The surface we set out to cover belonged to a GerMN domain-containing protein from Planosporangium. It ran from a helical stretch bearing charged side chains across neighboring loops and strands, where hydrophobic residues mingled with glycines.

Here is the target: MPPDPSAREITPPAGPYQAVVSSAPTAAVPGAMSEKLYLVRGDKLVAVSRQMRVQPSVNDLVRELLAGPTASERDAGLTSALAGANVISGVHLASGAALVEIGSGLQGAGRNDEVLAFAQVVCTLANRPDVNGVAFTRDGHRIGIPRADGSLTQGPLAVADYASLIEDP

And here is our starting binder, a nanobody: QVQLVESGGGLVQAGGSLRLSCTASGRTSSIRLMAWFRQAPGKEREFLATVYWDDGYTYYMDSVKGRFTISRDKGKNTVYLQMDSLKPEDTAVYYCTAVDYYRGGLMYWGQGTQVTVSS

Folding the sequences together gives this model.
Amino acid sequence: MPPDPSAREITPPAGPYQAVVSSAPTAAVPGAMSEKLYLVRGDKLVAVSRQMRVQPSVNDLVRELLAGPTASERDAGLTSALAGANVISGVHLASGAALVEIGSGLQGAGRNDEVLAFAQVVCTLANRPDVNGVAFTRDGHRIGIPRADGSLTQGPLAVADYASLIEDP
Amino acid sequence: QVQLVESGGGLVQAGGSLRLSCTASGRTSSIRLMAWFRQAPGKEREFLATVYWDDGYTYYMDSVKGRFTISRDKGKNTVYLQMDSLKPEDTAVYYCTAVDYYRGGLMYWGQGTQVTVSS
Repeated sequence: MPPDPSAREITPPAGPYQAVVSSAPTAAVPGAMSEKLYLVRGDKLVAVSRQMRVQPSVNDLVRELLAGPTASERDAGLTSALAGANVISGVHLASGAALVEIGSGLQGAGRNDEVLAFAQVVCTLANRPDVNGVAFTRDGHRIGIPRADGSLTQGPLAVADYASLIEDP
Repeated sequence: QVQLVESGGGLVQAGGSLRLSCTASGRTSSIRLMAWFRQAPGKEREFLATVYWDDGYTYYMDSVKGRFTISRDKGKNTVYLQMDSLKPEDTAVYYCTAVDYYRGGLMYWGQGTQVTVSS
């Protein structure tokens, strides 16, 4: 029985798919399709809303996080500990676990910035109803990640592990 | 690429003290932090304390805070766990770990050293 490689197949269409898409919006309702991202202000996480496609993937959210704050968000004092394209090299969702492959972009970061970087990813992804936990890998192996309190885990992380960092209005 | 060797375990009476050591060898220049875990029979591995290699920042779980002290000697590539006021519930295999997520994201583990606290 041949293996089923369907999970690996994110095949682009044969042609320039975006160029020929009849882009009739399916989500014309104002404000109906916003997603939360977590950015940084001071030493705290701050939720922002972004208008995104009807159903963004975990990859779409990571891409938005790696893009950092908009100009208006920067004017409001928001930053990102995920500055740099090499912080995350990939993410995929498997049975409710978001598996995030880290890159080398945190090299040289201070300890607090590292914790905030992990917290931004976990809180953004684990806020999704289809994500029950976030784990980090390097070269396919689970790695030890500090929680907000400083404890170390290789297991799945959730918003609760970083709740103390979330800004309370 | 990093090898960790623990030592210092043994049998001690309740209220006594032990000092564990863990020496790292191999490609140690990118170690970010070192930590101690323990595992009692029939229980999951439990995080105890961590020390960041560059700045020496430490964190302790409440169950050991005030009784255990983690420290490091960068010149000897060694982390220590000073354990005072030991209780029978501290009986476990103690594991040293090192984290290097800048160069491969690996969490390296030692073989463990047994600590037995008699009542």

Numbering runs sequentially along each chain, rather than by an antibody scheme. Every structure and binding effect came from computation, not measurement. Each mutant was built on, and compared with, the best design so far, the incumbent.

## Mutant 1

Our model suggested that R32I, Y52K and L106I together severely hindered recognition of the target. In CDR1, Arg32 had formed a salt bridge with target Glu114, which isoleucine cannot do. In CDR2, lysine brought a positive charge where Tyr52 had rested against target Arg111. Either could have hurt, but no reliable pose emerged.

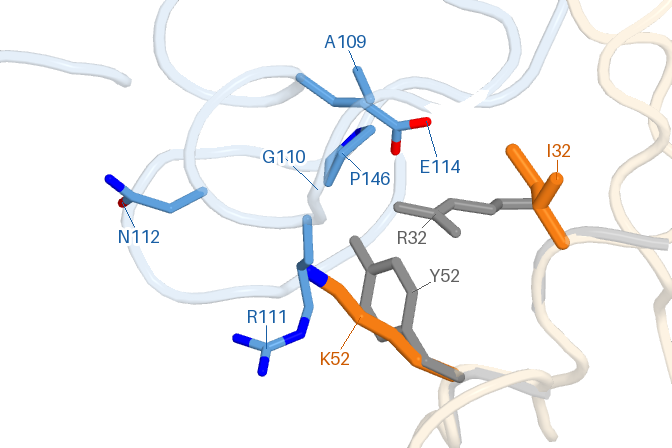
R32I and Y52K overlaid on the incumbent's pose, with old side chains gray, new ones orange, and target residues, including Arg111 and Glu114, blue. Each close-up shows one of several predicted models, with close polar atoms joined by dashes; only those that persist from model to model count as bonds in the text.

## Mutant 2

Under R32M, Y57Q and M107F, predicted affinity moved sharply downward. The binder again gave up Arg32's charge, along with Tyr57's ring against target Arg111 and Met107's flexible fit against target Leu152 and Gln154. We couldn't apportion the blame.

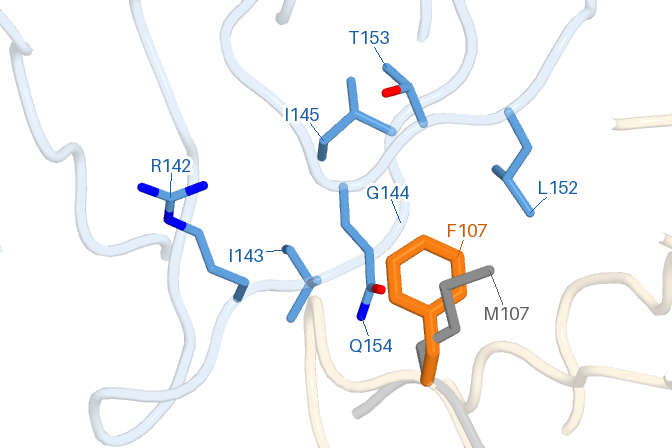
M107F overlaid on the incumbent's pose, near target Leu152 and Gln154.

## Mutant 3

M34Y, D54S and Y102S were together favorable for predicted binding. Binder positions 34 and 54 made no lasting contact, before or after. In CDR3, Ser102 surrendered tyrosine's packing and its hydrogen bond to target Glu114, while neighboring Tyr101 gained contact with target Pro146. Perhaps the smaller residue let the loop settle differently. All three mutations were carried forward.

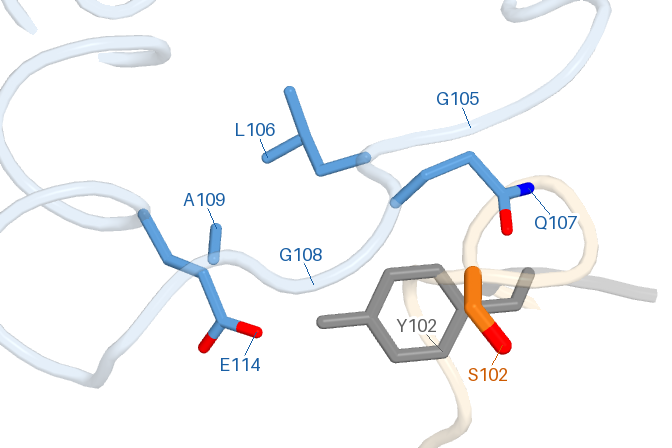
Y102S beside target Leu106, Gln107 and Glu114.

## Mutant 4

Y52I, Y59S and G105R yielded a much looser binder in the model. Two CDR2 rings disappeared, including Tyr59, which had lain along target Asp149, Gly150 and Ser151. Arginine may also have crowded target Ile143 and Gly144, which the binder's glycine had only grazed.

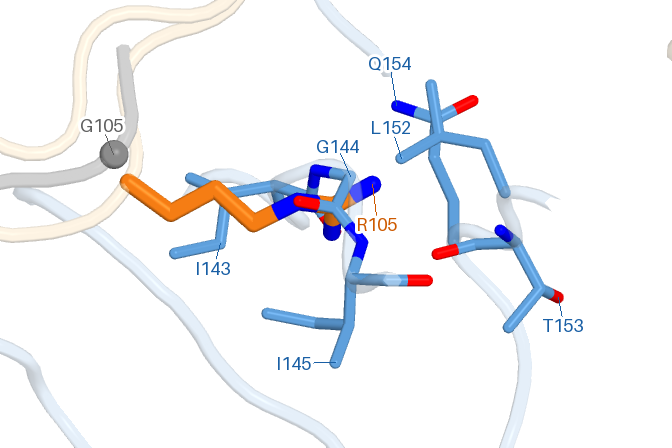
G105R overlaid on the incumbent's pose, near target Ile143 and Gly144.

## Mutant 5

The Y52N, D55S and S102Y mutant was predicted to bind far less tightly than the incumbent. Besides restoring the CDR3 tyrosine, it removed two partners of target Arg111: Tyr52's ring and Asp55's negative charge. Small neutral replacements probably held that arginine poorly here.

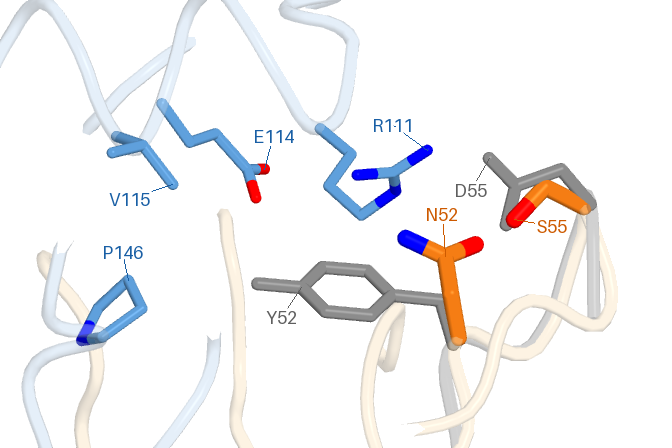
Y52N and D55S overlaid on the incumbent's pose, near target Arg111.

## Mutant 6

Here's the takeaway for Y57K, S102F, G104S and L106E: modelled binding deteriorated badly. Lysine replaced a ring lying against target Arg111, inviting repulsion, and the binder's Leu106 had been leaning on target Arg138. Without a trustworthy pose, both remained only suspects.

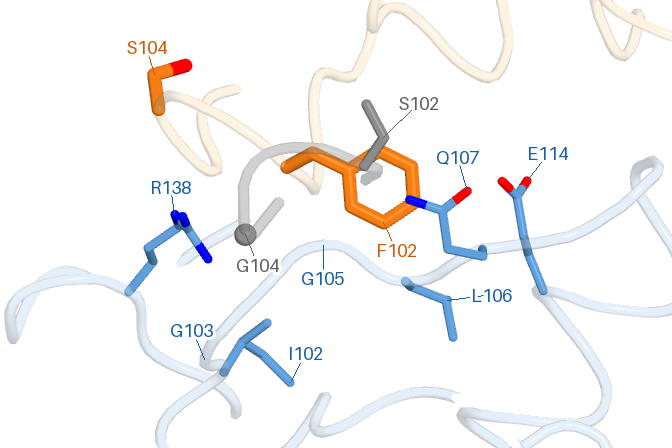
S102F and G104S near target Ile102, Gln107 and Arg138.

## Mutant 7

Our model suggested that Y52N, Y57K, R103E and G104S greatly hindered recognition. Both tyrosines around target Arg111 were gone, whereas the binder's Arg103 and Gly104 had merely brushed the surface. That made CDR2 the likelier culprit.

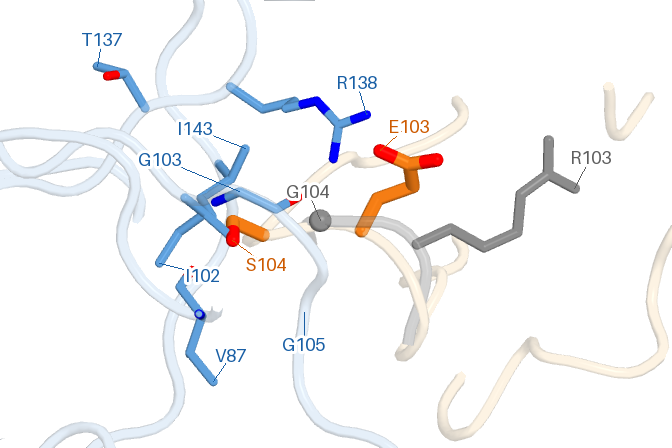
G104S and R103E overlaid on the incumbent's pose, near target Arg138 and Ile143.

## Mutant 8

Under Y52N alone, computed affinity fell steeply. An aromatic ring offers arginine a broad face to lie against, and asparagine offers much less. This incumbent apparently depended on Tyr52's contact with target Arg111.

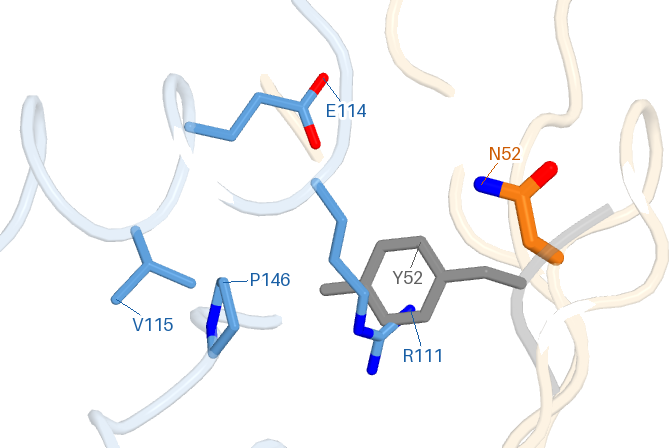
Y52N near target Arg111, Glu114 and Pro146.

## Mutant 9

S30D, L33Y, W53L and L106S were jointly favorable for modelled binding. The pose shifted. Where the binder's Leu33 had skimmed target Leu152, Tyr33 pressed against it and hydrogen-bonded to the target's Gly144 backbone. Binder Tyr101 gained contacts with target Ile102 and Arg138 but left Pro146. The other three new residues touched little or nothing, so tyrosine's reach was a plausible, unproven explanation. We kept all four.

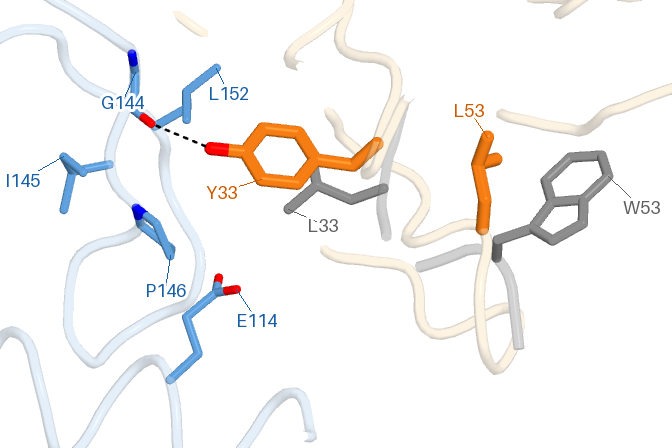
L33Y and W53L, with target Gly144, Pro146 and Leu152.

## Mutant 10

R32L, applied to this new incumbent, yielded a far looser predicted binder. Arg32 had paired with target Glu114 and hydrogen-bonded to the target backbone at Gln107 and Ala109. Leucine can do neither, which probably explained the loss and fitted the earlier isoleucine and methionine results.

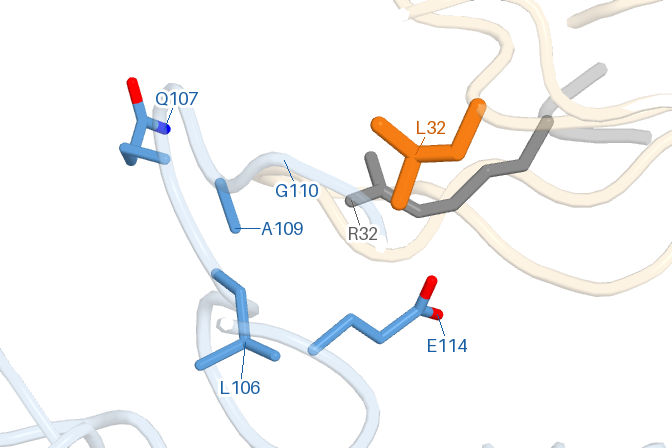
R32L beside target Gln107, Ala109 and Glu114.

## Mutant 11

The Y59H mutant was expected to bind about as tightly as the incumbent. The smaller ring kept contact with target Gly150 and traded its other packing for a hydrogen bond to the target's Asp149 backbone. Gains and losses elsewhere seemingly balanced, and Tyr59 stayed.

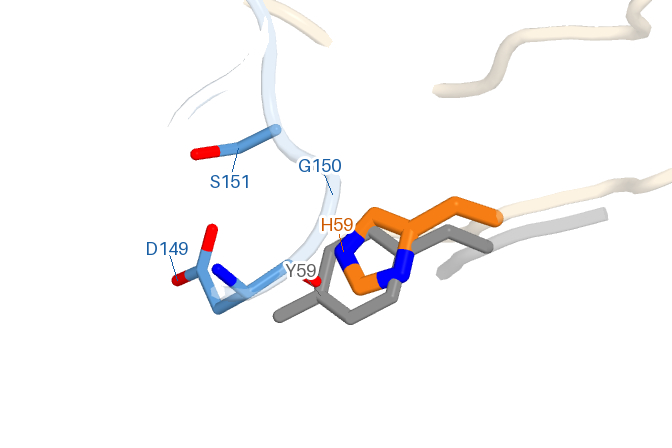
Y59H against target Asp149, Gly150 and Ser151.

## Mutant 12

The takeaway for T50Q, V99Y and D100N was that computed binding deteriorated drastically. The binder's Val99 had sat against target Ile143, and its Thr50 near target Gly150. Larger side chains may not have fitted, though we had no dependable pose to check.

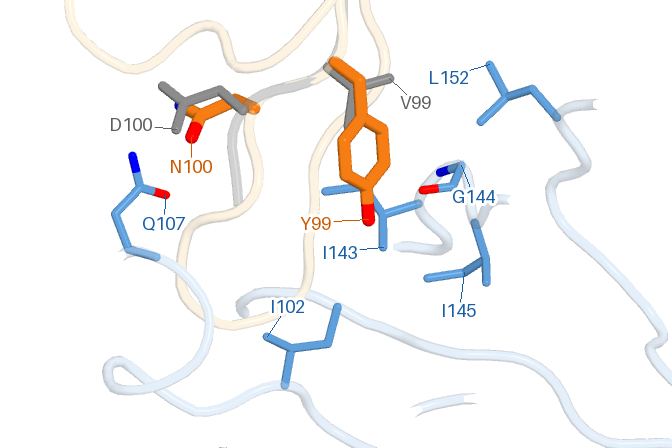
V99Y and D100N overlaid on the incumbent's pose, near target Gln107 and Ile143.

## Mutant 13

Our model suggested that A35W strongly hindered recognition. The binder's Ala35 had made only glancing contact with target Leu152. But light contact needn't mean spare room, and tryptophan was probably too bulky.

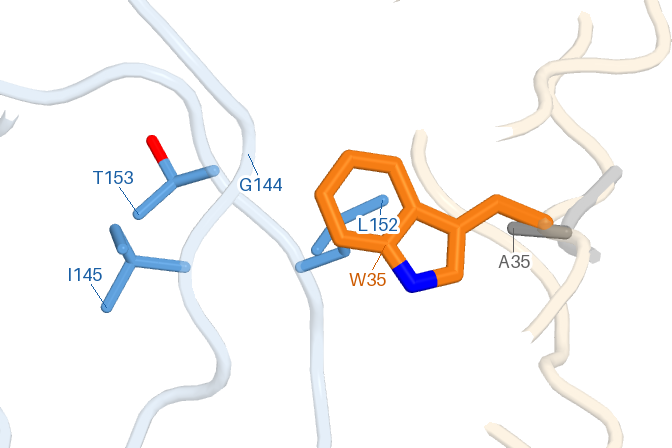
A35W overlaid on the incumbent's pose, near target Leu152.

## Mutant 14

Under Y33Q, D55L and R103Y, expected affinity plunged. The binder lost Tyr33's ring against target Leu152 and Asp55's salt bridge to target Arg111. Either loss plausibly mattered more than replacing its peripheral Arg103.

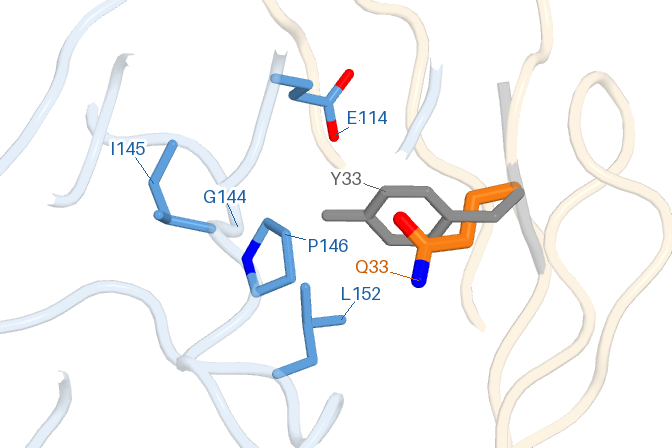
Y33Q overlaid on the incumbent's pose, near target Gly144 and Leu152.

## Mutant 15

Y52N, tried alone on the current incumbent, was favorable for predicted binding. Asn52 still lay against target Arg111 but lost tyrosine's hydrogen bond to target Glu114. The binder's Tyr33 took up that bond, leaving target Gly144, and its Thr50 gained contact with target Leu152.

Why the reversal? Every earlier mutant at binder position 52 had carried Leu33, whose side chain cannot hydrogen-bond. Tyr33, or the shifted pose, may have made the ring at 52 dispensable. We kept the mutation.

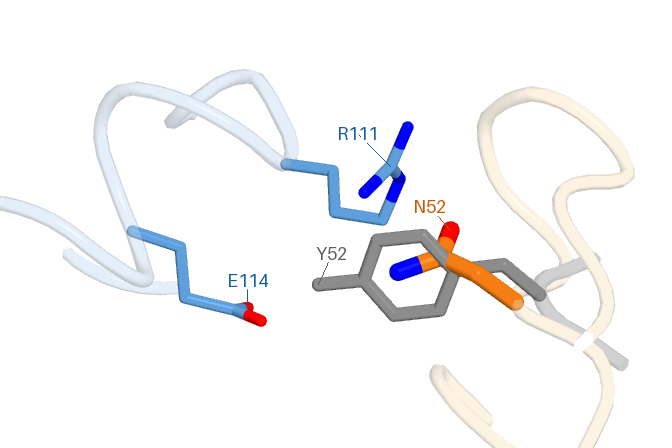
Y52N beside target Arg111 and Glu114.

That gave us the overall best design, carrying S30D, L33Y, M34Y, Y52N, W53L, D54S, Y102S and L106S, and predicted to bind far better than the start.

Here is its sequence: QVQLVESGGGLVQAGGSLRLSCTASGRTSDIRYYAWFRQAPGKEREFLATVNLSDGYTYYMDSVKGRFTISRDKGKNTVYLQMDSLKPEDTAVYYCTAVDYSRGGSMYWGQGTQVTVSS

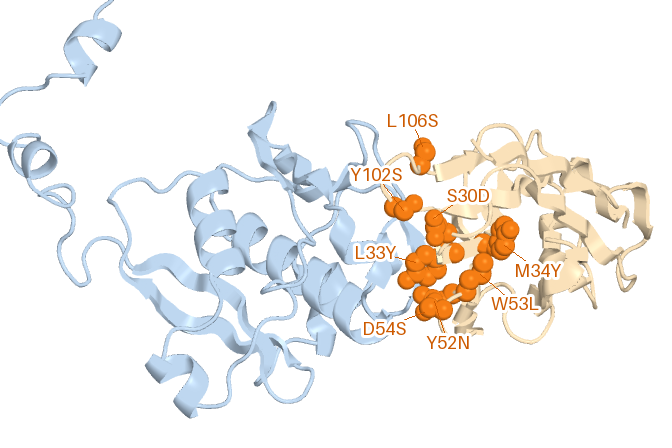
The final complex, with the target pale blue, the binder pale orange, and side chains differing from the start as orange spheres.

So what did this target want? The predictions favored arginine at binder position 32 for target Glu114, and an acid at 55 with a ring at 57 for target Arg111. They favored a binder whose Tyr33 spanned target Glu114, Pro146 and Leu152. Binder Tyr101, never mutated, nestled among target Ile102, Phe118, Ile143 and Ile145.

Elsewhere on the binder, position 59 accepted tyrosine or histidine, and serine served at 102. Position 52 preferred asparagine only after Tyr33 and its companion mutations arrived. The predictions argued against hydrophobic replacements at 32, great bulk at 35 and, less certainly because those mutations came in groups, bulk at 99 or lysines facing target Arg111.